The starting design was a 66-residue minibinder modelled against a transcriptional regulator LacI/GalR-like sensor domain-containing protein from Bacteroidota. All structures and binding outcomes described here were computed, and none came from experiment.

Target sequence: MVFFDRTISELPASKVKIDDYTKAFFMVERMISSGRKQIAHLVGPSHIQNAFERKRGYRDALEKFRIPYRPEYEVNAGVDFAGGERAIEQLLSRGITFDAIFCFTEMSALGAKSHLQKHRIKIPEEVAIACISGTNLCALVHPSITAVEQPVKRMAKEASRLIIQKLENPESPDKTIVLEAETICRESI

Starting design: SDEDEDEEVFIAEKPSFRVEVTIKREGGKYKIELSDGYGEIAEVPRKFESYKRAKKIMKLFLRIIS

Modelled complex:
């Protein structure tokens, strides 16, 4: 029984994902190309693979433009609104100057936006904001938030199909499906 | 209460996007549905005999979506 449950949880599994590295790289590159030079990164949970991939994209975009990587510009914001608020508080308490933030999720971006506005920091005029995992909420706030939108419906459908295939044929090979994600540019950059 | 009141909601947060996962009891079996907070976006097209099995499948589903 225990061995059975651990075997299921420990086996390689199929994946349905976006290209986290490339989307992070191009988002940070877009910020740099718009004139930002001191880009903070609100990092997702350290043990999650897509957070690691987005961190690589951030660092490689900085390197491409010869902007030095500085660890104090990365703050763990988790995935929620409160994490975004705390991350901005941490950045401000460090006394570092930043002109953009790249956020792991829409919720951490909204928390960051809210906290910056409490400090009367203008977006995008003083600090640009962008995130991955945007939804319609990014369009409905002011300023509206530039985001990579994951194709959630397609991802859910593909995952459902893969689960059914595995249930019907346990010998079927695991698959990784990479889906295209759209970057939607809005007012926050 | 009656069988319709035995529906269970299990909300799971994905680090890279928001999704709610619901396990509902229907006709003595368990159904898995996904929502983005605005409406249903997908469902697993299969019902399960027990809540324990449905929950294991839901966890696998969340691992597959990265």
């Amino acid at each position: 029984m225990v061995f059975f449950d651990r075997t299921i949880s420990e086996l390689p599994a199929s994946k349905v994902k976006i290209d986290d590295y490339t989307k992070a790289f191009f988002m940070v590159e877009r910020m740099i190309s718009s004139g930002r030079k001191q880009i903070a990164h609100l990092v997702g949970p350290s043990h999650i693979q897509n957070a690691f991939e987005r961190k690589r994209g951030y660092r490689d975009a900085l390197e491409k433009f010869r902007i030095p990587y500085r660890p104090e510009y990365e703050v763990n914001a988790g995935v929620d609104f409160a994490g975004g608020e705390r991350a901005i508080e941490q950045l401000l308490s460090r006394g570092i100057t930043f002109d953009a933030i790249f956020c792991f999720t829409e919720m951490s971006a909204l928390g960051a936006k809210s906290h910056l506005q409490k400090h009367r920091i203008k977006i995008p005029e003083e600090v640009a904001i962008a995130c991955i995992s945007g939804t319609n909420l990014c369009a409905l706030v002011h300023p509206s938030i530039t985001a990579v939108e994951q194709p959630v419906k397609r991802m859910a459908k593909e995952a459902s199909r893969l689960i059914i295939q595995k249930l019907e044929n346990p010998e079927s090979p695991d698959k990784t499906i990479v889906l295209e994600a759209e970057t939607i540019c809005r007012e926050s950059i | 209460s009656d069988e319709d009141e035995d529906e269970e909601v299990f909300i799971a947060e994905k680090p890279s996007f928001r999704v709610e996962v619901t396990i509902k009891r229907e006709g003595g079996k368990y159904k898995i549905e996904l929502s983005d907070g605005y409406g249903e976006i997908a469902e697993v097209p299969r019902k399960f005999e027990s809540y324990k099995r449905a929950k294991k499948i839901m966890k696998l589903f969340l691992r597959i979506i990265s």

The binder's fourth strand, the following loop and its helix lay along the target helix running from V152 to L167. Binder F61 packed against target A156, A159, S160 and I163, while I64 and S66 made backbone hydrogen bonds with V16 on a target strand. A binder loop containing P15, S16 and F17 reached toward target F104, Q150 and M155. Each new design was made from the best one so far, called the parent sequence, and compared with it.

## Design 1: positions 56, 63 and 64

The binder substitutions K56->N, R63->V and I64->Y left predicted affinity essentially unchanged. Position 56 lost only a marginal contact with target D5. Position 63 exchanged a hydrogen bond to target L11 for a backbone bond to K15. Y64 kept its backbone pairing with target V16 and reached A13 and L162, so gains may have offset losses. The parent sequence was retained.

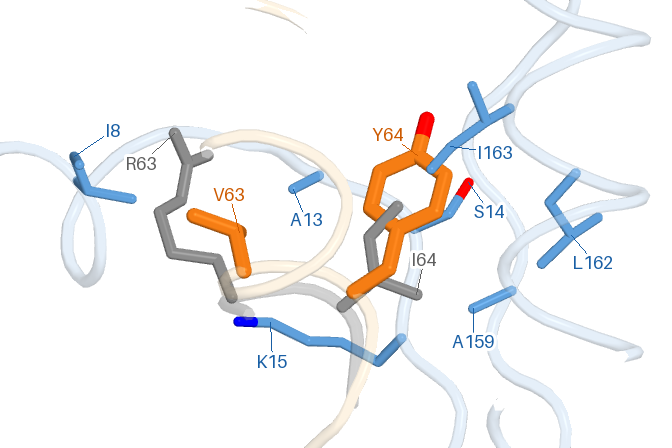
I64->Y and R63->V near target A13, K15, A159 and I163, with old side chains gray, new ones orange and target residues blue. Each close-up shows one of several predicted models, with close polar atoms joined by dashes; some don't hold up in repeat predictions, and the text doesn't count them.

## Design 2: positions 61 and 65

With F61->W and I65->D, the design ranked far worse and was discarded. No reliable pose emerged. Both original residues had rested on target A156 and A159. Tryptophan may have crowded this surface, or aspartate may have placed a charge where a hydrocarbon fitted.

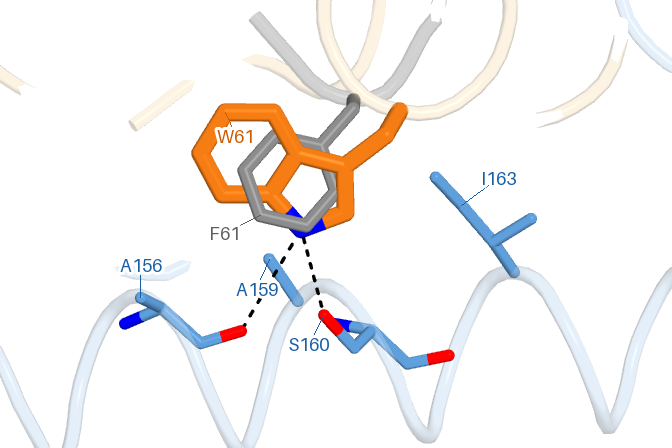
F61->W beside target A156, A159, S160 and I163.

## Design 3: positions 17, 53 and 61

Combining F17->L, R53->F and F61->V made the modelled interaction stronger. Binder R53 had only grazed target L167, whereas F53 packed against both L167 and F4, a plausible hydrophobic gain. The smaller V61 kept only target I163, and L17 moved from target V152 and M155 to Q150. Binder R18 also gained a salt bridge with target E106. No single substitution could be credited, and all three entered the parent sequence.

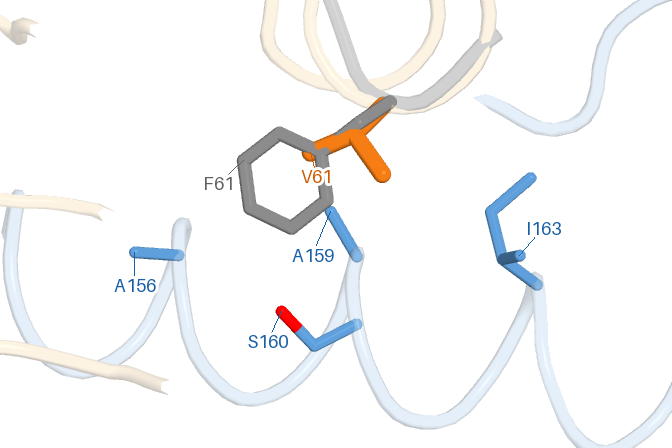
F61->V beside target A156, A159, S160 and I163.

## Design 4: positions 57 and 65

The pair I57->N and I65->F underperformed badly in silico and was dropped. The binder could no longer be placed with confidence. I57 had covered target I163 and L167, nonpolar side chains that offer an amide no hydrogen bonds. A rigid ring at position 65 may also have fitted poorly against target M155, A156 and A159.

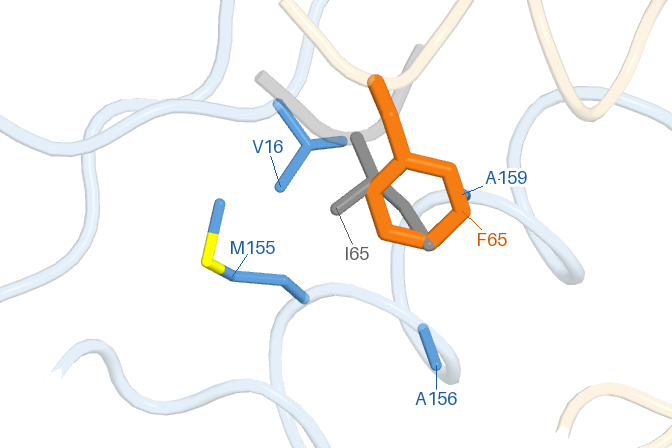
I65->F near target V16, M155, A156 and A159.

## Design 5: positions 17 and 41

After L17->I and I41->L, the design ranked about level with the parent sequence, which stayed in place. Position 17 still met target Q150, and position 41 still met V152, K153 and A156. These isomer exchanges preserved size and hydrophobicity, probably explaining the tolerance, although binder I65 lost touch with target M155 and A156.

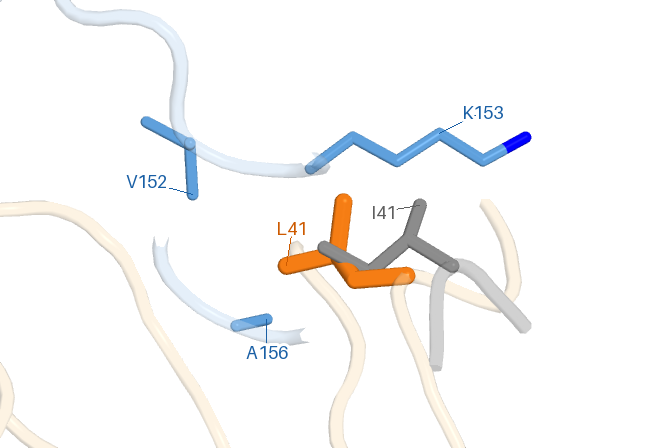
I41->L against target V152, K153 and A156.

## Design 6: positions 43, 48 and 60

The modelled interface deteriorated sharply with E43->L, F48->H and L60->I, and none was kept. Position 43 remained at the margin of target S160. The more polar H48 scarcely reached target L167, while I60 traded target I8 for L11 and P12. Binder V44 also left target I164, suggesting looser coverage of that end of the target helix.

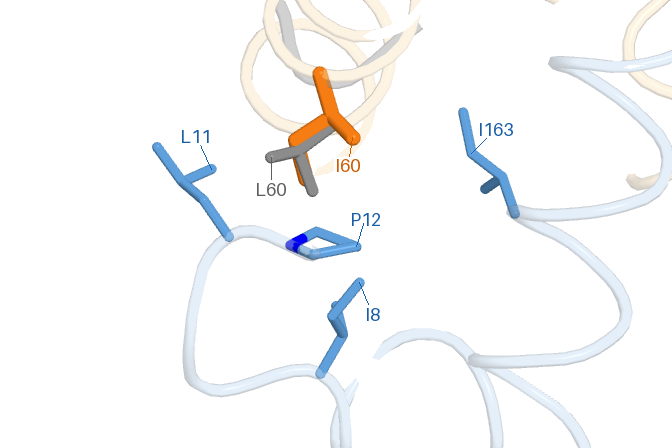
L60->I among target I8, L11, P12 and I163.

## Design 7: positions 17, 48 and 64

Predicted affinity was much lower for L17->N, F48->L and I64->L, so the parent sequence stood. N17 lost target Q150 and L48 lost target L167, neither finding a steady replacement. L64 kept its backbone bonds but shifted its packing from target K15, V16 and I163 toward P12 and L162. Losses at separate sites may have added up.

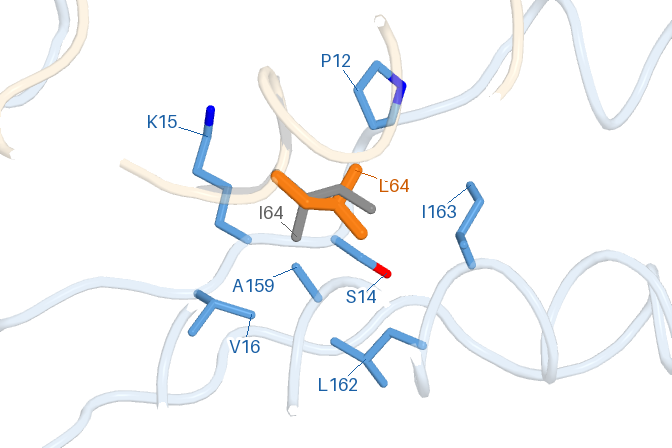
I64->L near target P12, S14, V16, L162 and I163.

## Design 8: positions 16 and 65

The design carrying S16->H and I65->L outperformed the parent sequence in silico and replaced it. H16 gave up a backbone hydrogen bond to target S133 and packed against F104, where its ring could offer an aromatic contact. L65 remained on target M155 and A159. Binder L17 now reached target M155 too, so improved nonpolar packing was a reasonable explanation.

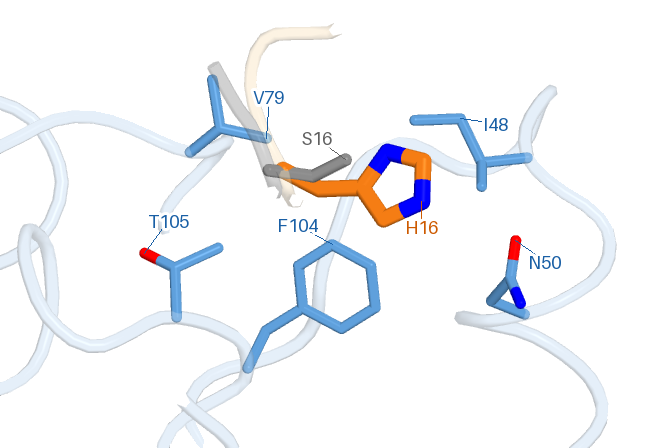
S16->H near target I48, N50, V79 and F104.

## Design 9: positions 42 and 43

A42->G with E43->R made no appreciable difference to the ranking, and neither was adopted. Removing the methyl group cost packing against target A156 and K157. In possible compensation, R43 made a backbone hydrogen bond to target S160, and binder L17 and V19 reached target V152.

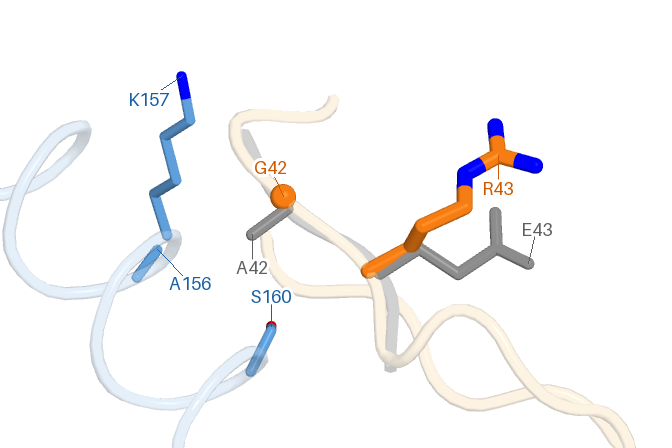
A42->G and E43->R beside target A156, K157 and S160.

## Design 10: positions 44 and 63

When V44->A was paired with R63->K, the modelled interaction became far weaker. Alanine lost valine's packing on target I164 and merely brushed S160. Lysine preserved the positive charge, but lost arginine's hydrogen bond to the target L11 backbone and most of its contact with A13. Either loss could have contributed, and both substitutions were set aside.

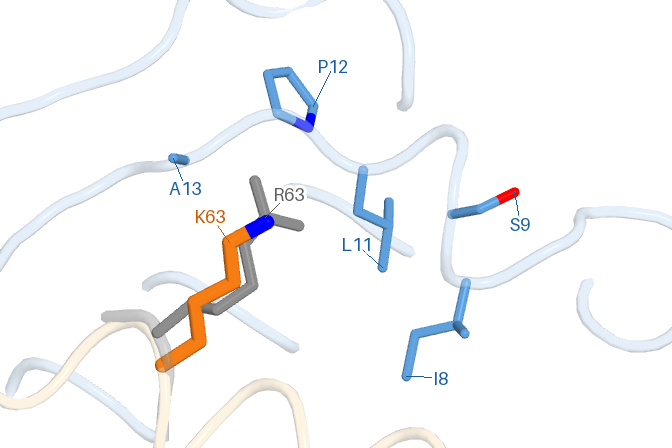
R63->K near target I8, L11, P12 and A13.

## Design 11: positions 17 and 65

L17->I together with L65->P ranked far below the parent sequence and was not kept. The prediction gave no dependable pose. Since I17 had been tolerated in design 5, proline was the likelier cause. It lacks an amide hydrogen and constrains the backbone, here between the binder residues that paired with target V16.

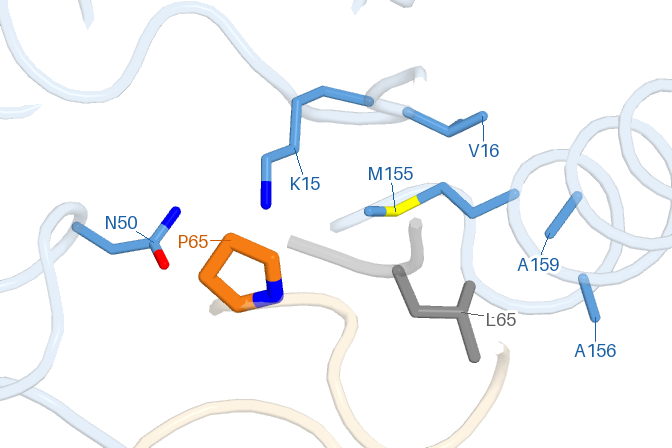
L65->P, laid onto the earlier design's pose, near target V16, M155 and A159.

## Design 12: positions 18 and 44

Introducing R18->I and V44->A lowered predicted affinity greatly, leaving the parent sequence unchanged. Isoleucine could not form arginine's salt bridge with target E106, and the packing on M107 vanished too. A44 only skimmed target S160 and I164, while binder I41 came away from the target helix. New contacts elsewhere apparently did not compensate.

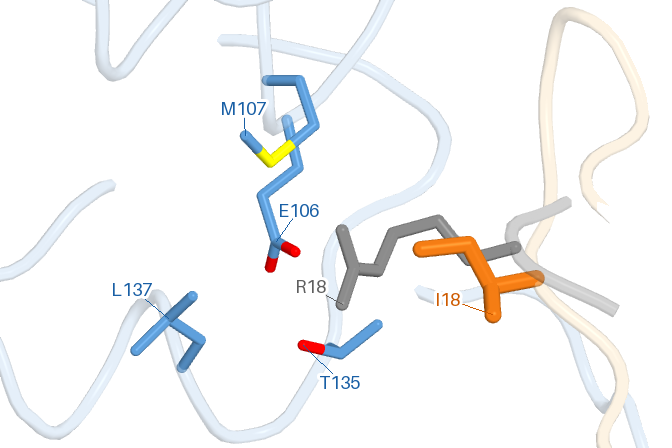
R18->I near target E106, M107, T135 and L137.

## Design 13: positions 17 and 53

With L17->M and F53->L, the design ranked worse and was passed over. M17 still packed on target M155. L53, however, lost the ring's contacts with target M1, F4 and L167 and only grazed I8, suggesting that leucine could not span this patch. Binder R18 also lost its packing on target M107.

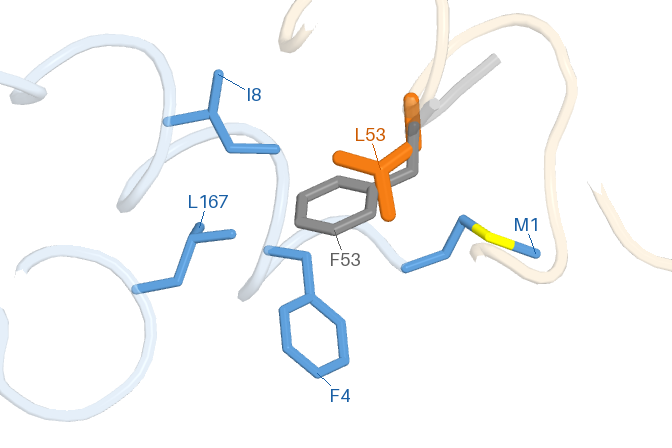
F53->L among target M1, F4, I8 and L167.

## Design 14: positions 15 and 64

The modelled interface deteriorated with P15->Y and I64->L, and neither was carried forward. Despite its size, Y15 made less contact with target V79 than proline had. As in design 7, L64 held the backbone pairing but lost packing on target K15, V16 and I163, hinting that leucine's shape suited the site poorly.

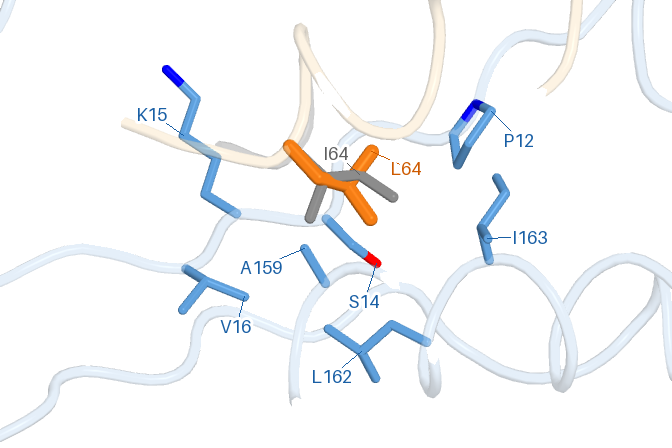
I64->L beside target K15, V16, A159 and I163.

## Design 15: positions 34, 50 and 53

L34->P, S50->N and F53->Y together underperformed by a wide margin in silico and were discarded. Position 50 had no steady target contact before or after. Y53 retained target L167 but lost M1 and F4. P34 still touched target A156, yet proline may have distorted the binder's third strand, since I41 on the next strand lost target V152 and K153.

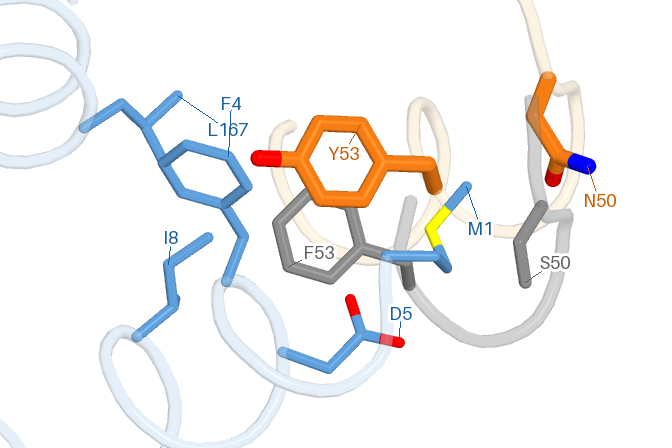
F53->Y and S50->N near target M1, F4, I8 and L167.

## Design 16: positions 34 and 44

For L34->P with V44->K, predicted affinity was far lower, and the parent sequence remained. The pose shifted. Position 34 lost target A156, position 44 lost target S160 and I164, and binder R18 lost its salt bridge. A disturbed strand, a charge facing nonpolar surface, or both could have displaced the binder.

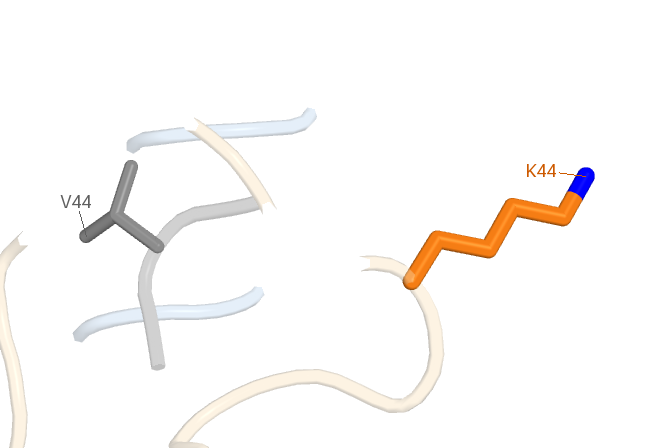
V44->K, with the old binder laid onto the new pose and no target residue close enough to be drawn.

## Design 17: positions 49 and 64

E49->K and I64->A improved the modelled interface, and this design became the parent sequence. Position 49 made no steady target contact with either charge, so contacts did not explain any part it played. A64 shed most of isoleucine's packing but kept target I163 and the backbone bonds to V16. Binder V61 gained target A159 and S160, perhaps because the smaller residue let the helices settle closer.

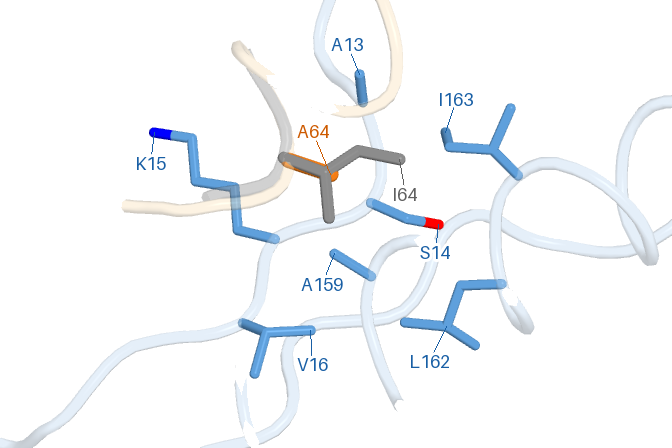
I64->A near target S14, V16, A159 and I163.

## What the predictions favored

Design 17 was the best overall, ranking far above the start with a confidently predicted interface. It carried S16->H, F17->L, E49->K, R53->F, F61->V, I64->A and I65->L.

Final design: SDEDEDEEVFIAEKPHLRVEVTIKREGGKYKIELSDGYGEIAEVPRKFKSYKFAKKIMKLVLRALS

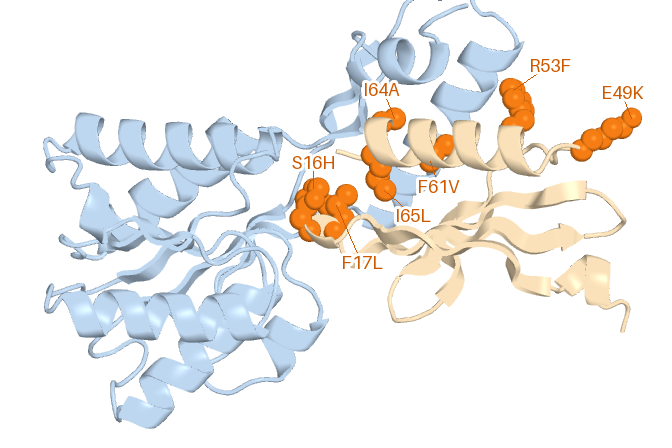
The whole final complex, with the target pale blue, the binder pale orange and side chains that differ from the start shown as orange spheres.

Because substitutions always came in groups, preferences at single positions remained inferences. The predictions favored nonpolar coverage of the target helix: binder L34 and I41 near target A156, V44 on I164, I57 and L60 on I163, and leucine at 17 and 65 on M155. Phenylalanine at 53 suited target L167, while compact residues sufficed at binder positions 61 and 64. Around this core, the predictions favored binder H16 against target F104, R18 paired with target E106, R63 bonded to the target backbone, and backbone pairing of positions 64 and 66 with target V16.

The changes to avoid were those found in poorer designs: proline at binder position 34 or 65, aspartate or phenylalanine at 65, asparagine at 57, tryptophan at 61, leucine at 64, and loss of V44, R18 or F53. In these models, the target favored well-fitted hydrophobic side chains and intact backbone pairing over added bulk.